# Designing a minibinder against FabZ

The target is the 3-hydroxyacyl-[acyl-carrier-protein] dehydratase FabZ from Idiomarina loihiensis.

Target sequence: MKITESGFDIQGVLDLLPHRYPFLLIDRVIETNSKDSLHAIKNVTFNEPMFNGHFPAKPIFPGVLLLEAIAQACGLLGFKITESKKNANDLYLFAGIDNARFKRQVIPGDTVDFFVTFEKERRGIWKFTGRAEVDGDVACTAEIICARREV

Starting minibinder: GLSEKARKKIEKNLRIFEEIYMPALRMVEAIIATGDEKAIKEGIKAFFQFRKEMAERYGVSLFYFVEEDAENQ

Here is the predicted structure of the unmutated complex.
């Protein structure tokens, strides 16, 4: 998955999100218009720590971690939206998830595409929609709510 | 090599991940597998509240879960 001019690699992700190993789930941002959309990816590999115990005979990437990754992608979009407004020290706090749907399992060997869209903001509460896809098939959809706090 | 401080941070994160985070996650995954929409909604909410408490208690850098104000309903 190639990064476009508006995308960035893992160092760019680390510069924006506070998550660190093994909680950070986004590998690359492929593309963003820095306004209302962002496309990110994660490569799922067998040697990741969640597969020690989930499940030894049948490795499945947890559905809740798809939600976690969608929320991280939403946070990245939120930071990209606000860069033009020069609010450099703001932190996006995950506030909630609505309407989560799980449509297929994700397994080692999959590359997961995360597509997130900014929907609206009101009094510091940011609402997004997001989906995770593997090979063009939807695996998970959700609505994500974040709150923006100055740090 | 890693500095002693950096190595201890990685070891702490992995211990919390394996011993605290993953057991709670497996419980929610079992709920998701039931297909029960109401139970799934409640389980996801409970998991993300637990995640907030874990992050605060152990100083793990995750998104904090915050409740919406009632006025924003």
């Amino acid at each position: 998955m190639k990064i476009t001019e508006s995308g960035f690699d893992i160092q760019g992700v680390l510069d924006l999100l506070p998550h660190r190993y093994p909680f950070l789930l986004i590998d690359r941002v492929i593309e963003t218009n820095s306004k209302d959309s962002l496309h990110a990816i994660k490569n799922v590999t067998f040697n990741e720590p969640m597969f020690n115990g989930h499940f030894p005979a049948k490795p499945i990437f947890p559905g809740v971690l798809l939600l976690e990754a969608i929320a991280q992608a939403c946070g990245l979009l939120g930071f990209k939206i606000t860069e033009s407004k020069k609010n450099a020290n703001d932190l996006y706090l995950f506030a909630g998830i609505d309407n989560a749907r799980f449509k297929r399992q994700v397994i080692p060997g999959d590359t997961v595409d995360f597509f997130v869209t900014f929907e609206k903001e009101r009094r510091g509460i940011w609402k997004f929609t997001g989906r995770a896809e593997v090979d063009g098939d939807v695996a998970c959809t959700a609505e994500i709510i974040c709150a923006r706090r100055e740090v | 090599g890693l500095s002693e401080k950096a190595r201890k941070k990685i070891e702490k994160n992995l211990r919390i991940f394996e011993e605290i985070y993953m057991p709670a996650l497996r419980m929610v995954e079992a709920i998701i597998a039931t297909g029960d929409e109401k139970a799934i909604k409640e389980g996801i909410k409970a998991f993300f509240q637990f995640r907030k408490e874990m992050a605060e208690r152990y100083g793990v850098s995750l998104f904090y879960f915050v409740e919406e104000d009632a006025e924003n309903q």

Every structure here, and every gain, loss or tie in binding, was computed rather than measured.

## Helix 1 and its contacts

Trial 1 paired M22W with E29Q. In binder helix 1, M22 rested on the target's M50, while E29 lay against the target's P62 and hydrogen-bonded to the backbone of G63 and V64. The variant was predicted to be a much weaker binder than the starting design, the first incumbent. W22 reached further, to the target's F55 and P62, but Q29 lost the hydrogen bonds and the binder shifted. Backbone NH groups suit a carboxylate better than a neutral amide, which may explain the loss, though the bulky tryptophan could share the blame.

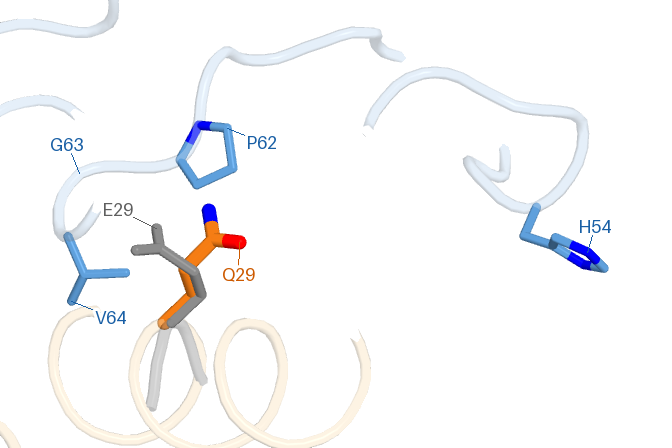
E29Q beside the target's H54, P62, G63 and V64, with the old side chain gray, the new one orange and target residues blue. Dashes in these pictures mark polar contacts in a single prediction; some don't hold up in repeat predictions, and the text doesn't count them.

Trial 2 made F17I, replacing a helix 1 ring that sat among the target's P22, F23, P49 and M50. The short version: likely far worse binding. The model could no longer place the binder reliably. Isoleucine is hydrophobic too, so this patch probably needs the reach and flat face of the ring.

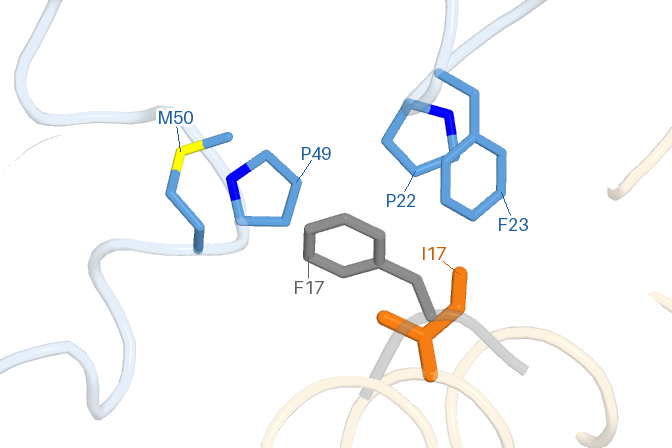
F17I among the target's P22, F23, P49 and M50.

Trial 3 combined E29V, at that backbone-binding glutamate, with F65M in the binder's C-terminal loop, where F65 lay along the target's F94, A95 and G96. Introduced into the incumbent, the pair produced a large predicted loss in binding, and no dependable pose emerged. Valine's side chain cannot hydrogen-bond and methionine lacks a ring, so either could have been responsible.

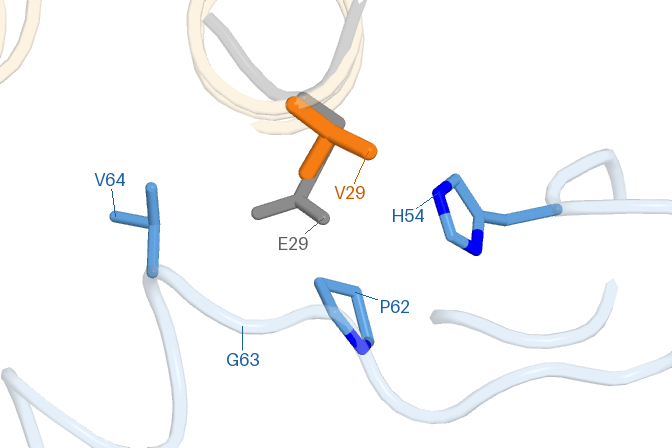
E29V near the target's H54, P62, G63 and V64, with the variant overlaid on the earlier pose.

## The C-terminal loop

Trial 4 made S61P, at a loop serine that touched the target's P18. The modeled complex suggested tighter binding, and the variant became the incumbent. P61 contacted both P18 and H19 of the target, and as the pose shifted, the backbones of binder P61 and L62 hydrogen-bonded to H19. Proline restricts the backbone, so it may have held the loop in a shape suited to this surface.

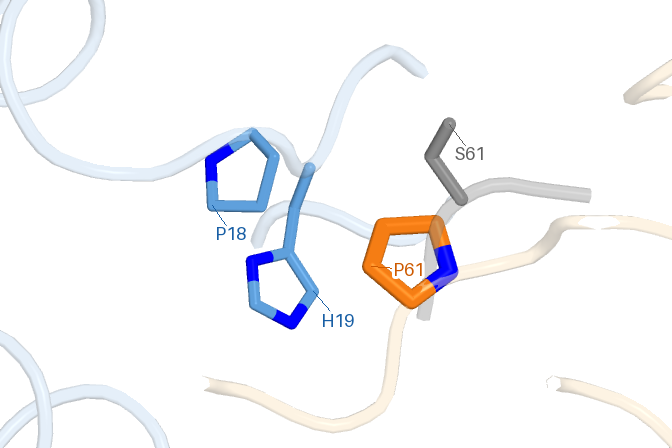
S61P next to the target's P18 and H19.

Trial 5 tried N72K near the binder's C-terminus, where the asparagine had no lasting contact with the target. With lysine in the sequence, predicted affinity was about the same, and the incumbent stayed. K72 found no steady partner either, and a charge left in solvent would be expected to add little.

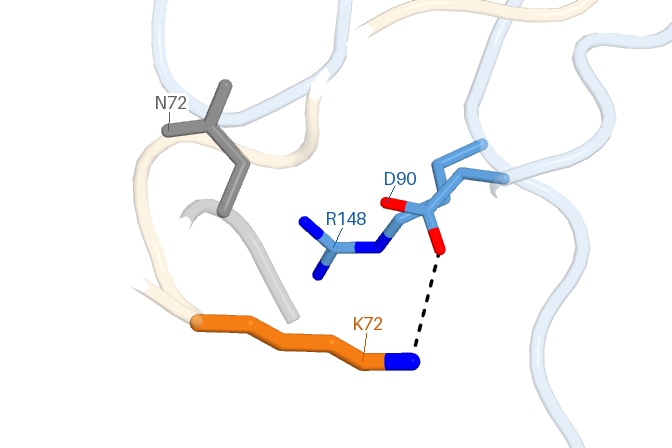
N72K with the target's D90 and R148.

## The hydrophobic faces and their neighbors

Trial 6 enlarged two rings with F17Y and F48W. Binder F17 occupied the patch around the target's P22 and M50, and F48, in helix 2, nestled against the target's L67, E68, F94 and I97. The variant was a weaker predicted binder than the incumbent. Y17 lost M50, W48 lost L67 and F94, and the binder moved. Both sites may be sized for phenylalanine, although the effects could not be separated.

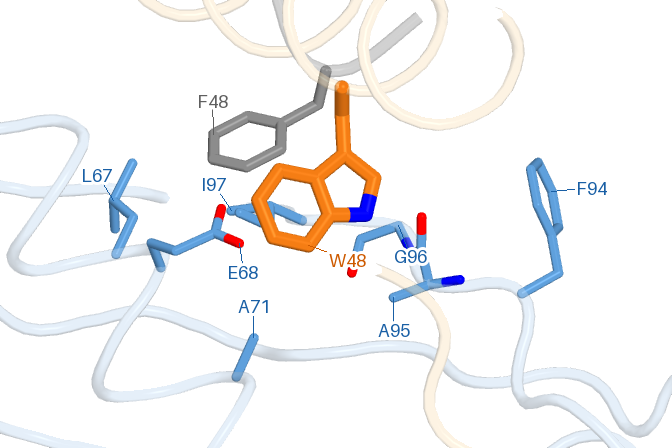
F48W among the target's L67, E68, A71, F94, A95, G96 and I97.

Trial 7 made F48H at the same helix 2 site, along with L62R. Binder L62 leaned on the target's F94 and made a backbone hydrogen bond to H19. In short, binding was likely worse. In a shifted pose, H48 kept only the target's F94, and R62 had no stable contact. Putting polar groups on largely greasy surfaces was the probable cost.

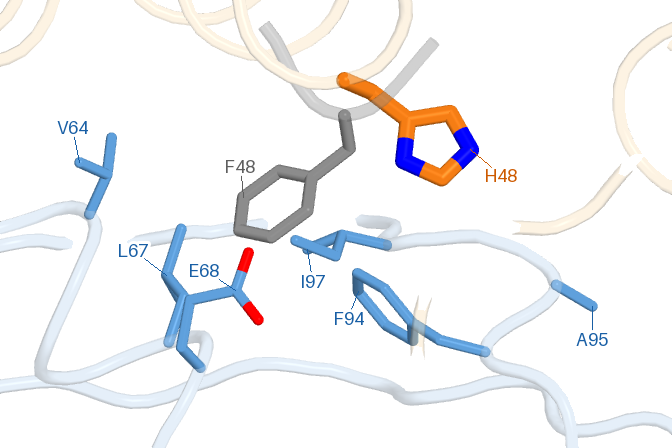
F48H with the target's V64, L67, E68, F94, A95 and I97.

Trial 8 brought L14M and F17E to helix 1. Binder L14 touched the target's Y21 and P22, right beside the patch that held F17. Together the mutations produced a steep loss in computed binding, with no convincing placement of the binder. Burying a carboxylate among nonpolar side chains is costly, making F17E the likelier culprit, but L14M was not tested alone.

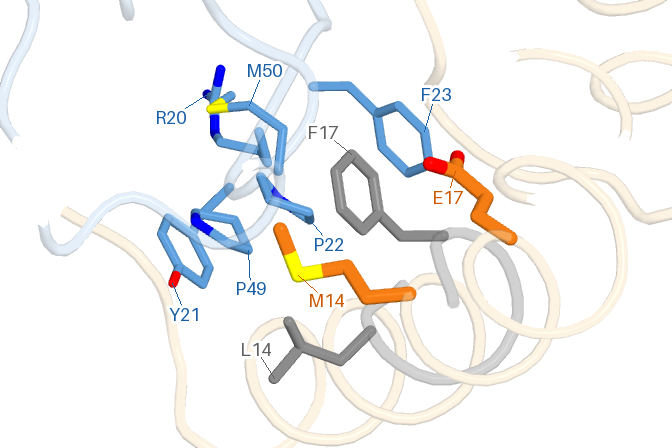
L14M and F17E by the target's R20, Y21, P22, F23, P49 and M50, with the variant overlaid on the earlier pose.

Trial 9 combined E18K, E29D and L62W. Binder E18 grazed the target's P49 and N52, E29 bonded to the backbone of G63 and V64, and L62 contacted H19 and F94. The model suggested that the trio loosened binding. Neither K18 nor W62 held a steady contact, while D29 kept the bond to G63 but not to V64. Aspartate may be too short to reach both, though the loop's lost contacts could matter as much.

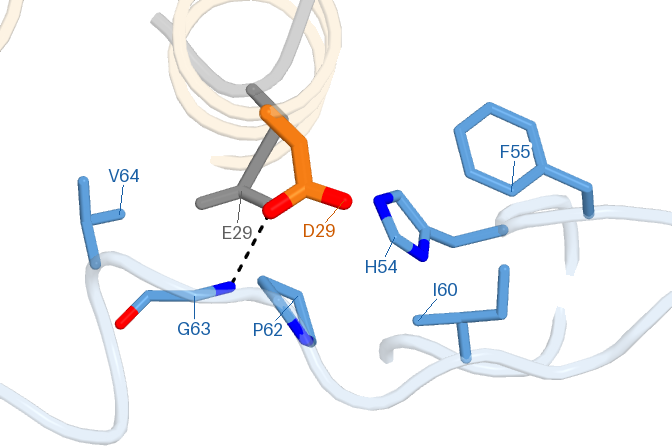
E29D near the target's H54, F55, I60, P62, G63 and V64.

## The loop and the ends of helix 1

Trial 10 paired I10A with Y64P. Binder I10, early in helix 1, rested on the target's Y21, and Y64 in the loop touched the target's P18, L91 and L93. Once both were in, predicted affinity was higher, and this became the incumbent. A10 only brushed Y21. P64 kept L93 and made a backbone hydrogen bond with the target's F94. The pose shifted, costing binder residues 61 and 62 their bonds to H19 but letting binder E18 bond to the target's N52. A stiffer loop along the F94 strand is a plausible explanation, though neither mutation was isolated.

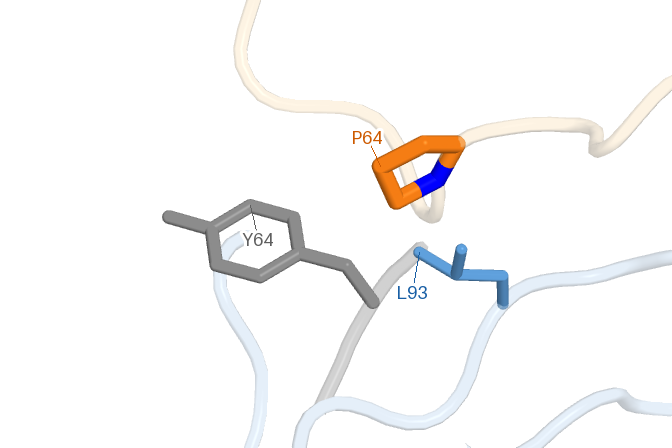
Y64P against the target's L93, with the old binder overlaid on the new pose.

Trial 11 made F63N. This loop ring touched the target's H19, G75 and Y92, and its backbone bonded to H19. The variant was predicted to bind about as well as the incumbent, which stayed. N63 made only glancing contacts, while binder R26 and E29 picked up the target's F55 in a shifted pose. Those gains may have compensated, but the contacts do not clearly explain the tie.

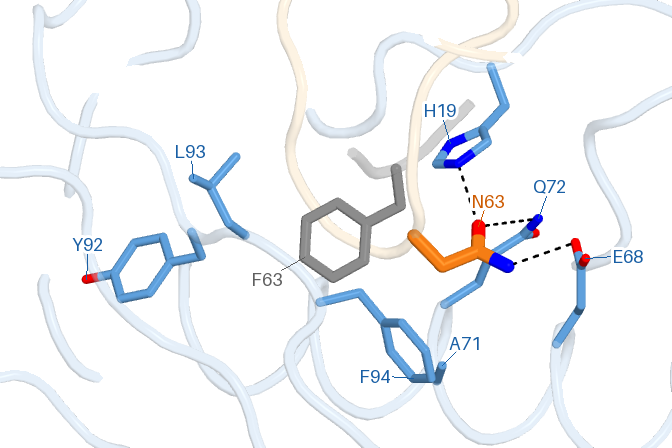
F63N with the target's H19, E68, A71, Q72, Y92, L93 and F94.

Trial 12 tried M22F and R26L in helix 1. Both old residues met the target's M50, M22 by packing and R26 by a hydrogen bond to its backbone, and R26 also touched H54. The short version: likely no real change, so neither was kept. F22 spread across the target's M50, G53 and H54, while L26 kept H54 without the hydrogen bond. Extra packing may have offset the lost polar contacts.

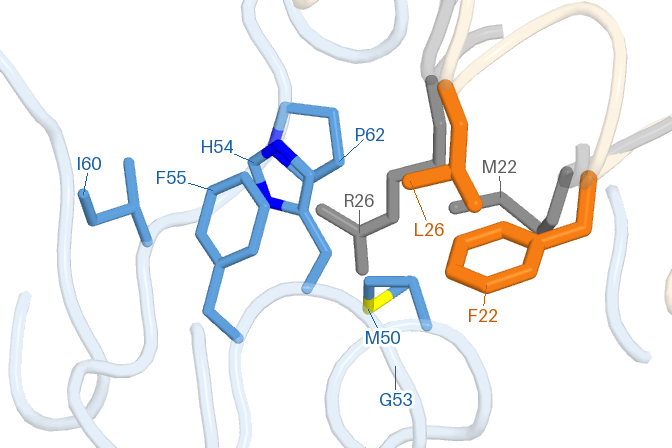
M22F and R26L by the target's M50, G53, H54, F55, I60 and P62.

## Helix 2 and the residues around it

Trial 13 made L14Q, I40P and E71Q. Binder L14 lay on the target's Y21 and P49, I40 in helix 2 skimmed the target's F102, and E71 had no regular partner. Added to the incumbent, they produced a large predicted loss, leaving no trustworthy pose. Glutamine brings polarity to a hydrophobic contact and proline can disrupt a helix, so either might account for it.

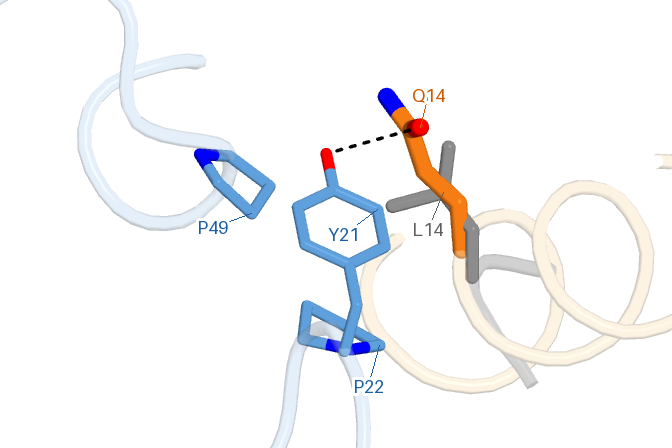
L14Q near the target's Y21, P22 and P49.

Trial 14 returned to F48H, now with E68I. Binder F48 was seated among the target's V64, L67, E68, F94 and I97, whereas the binder's own E68, in the loop, had no steady contact. The modeled complex suggested far looser binding. H48 traded its packing for a hydrogen bond to the backbone of the target's A95, and I68 reached the target's L93 and A147. As in trial 7, histidine seemed a poor substitute for a nonpolar ring.

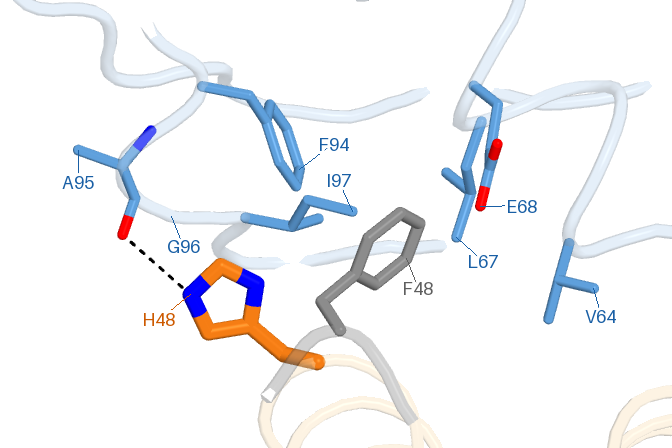
F48H among the target's V64, L67, E68, F94, A95, G96 and I97.

Trial 15 combined L25V, R51Q and E68K. Binder L25, in helix 1, touched the target's P62, V64 and L65. R51, in helix 2, formed a salt bridge with the target's E68, and the binder's E68 remained unengaged. With all three in place, predicted affinity rose, making this the incumbent. V25 kept the same partners, Q51 hydrogen-bonded to the target's E68, and K68 had no lasting contact. Binder Y21 lost its hydrogen bond to the target's E68. The contacts do not explain the gain, and no single mutation could be credited.

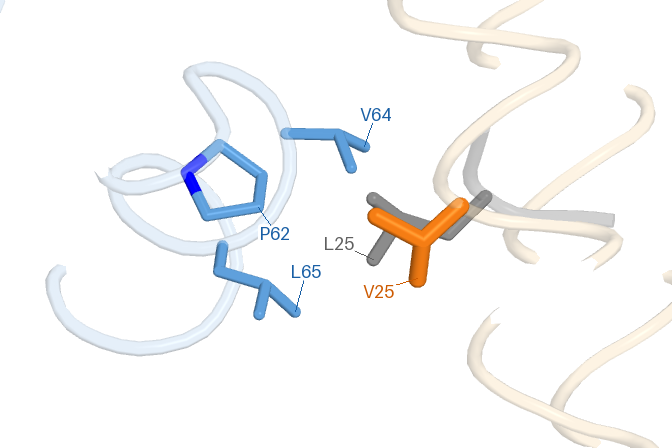
L25V against the target's P62, V64 and L65.

Trial 16 made A10I, F48N and Q51K. Binder A10 brushed the target's Y21, F48 filled the site around L67 and I97, and Q51 bonded to the target's E68. The variant was predicted to be a far weaker binder than the incumbent. I10 regained its packing on Y21 and K51 restored a salt bridge, but N48 scarcely reached the target's G96 and I97. Emptying that hydrophobic site probably outweighed both.

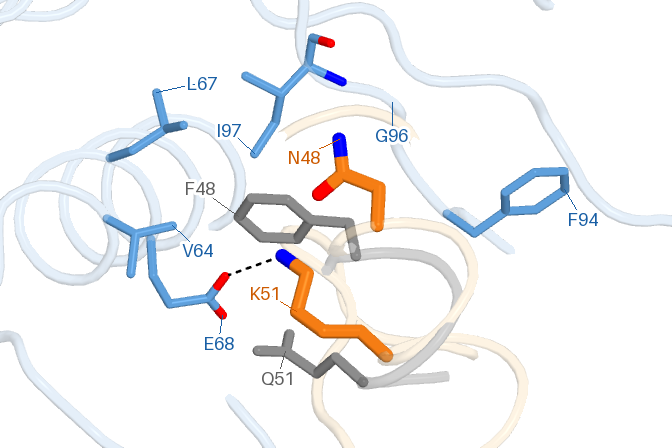
F48N and Q51K with the target's V64, L67, E68, F94, G96 and I97.

## The whole interface

The best design came from trial 15 and carried I10A, L25V, R51Q, S61P, Y64P and E68K. It was predicted to bind far better than the start, with a confidently modeled interface.

Final sequence: GLSEKARKKAEKNLRIFEEIYMPAVRMVEAIIATGDEKAIKEGIKAFFQFQKEMAERYGVPLFPFVEKDAENQ

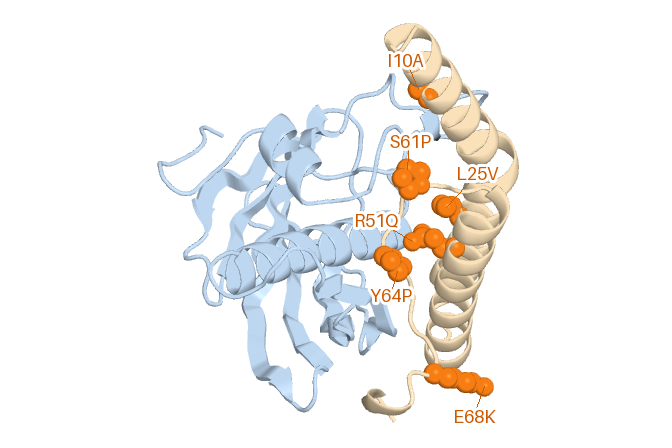
The final complex, with the target pale blue, the binder pale orange and side chains that differ from the start as orange spheres.

The predictions favor phenylalanine at binder position 17, against the target's P22, F23, P49 and M50, and at 48, against V64, L67, F94 and I97. They also favor glutamate at 29, facing the target's backbone at G63 and V64. Every variant that changed one of these fared worse, though only F17I was tested alone.

In the loop, the models favor proline at 61, by the target's P18 and H19, and support proline at 64 as part of a pair of mutations. Leucine looks safest at 14 and 62, while 63 and 72 tolerated the substitutions tried, and 51 did not need a salt bridge. The changes to avoid, by these predictions, are smaller, bulkier or more polar side chains at 17 and 48, and any that shorten or neutralize E29.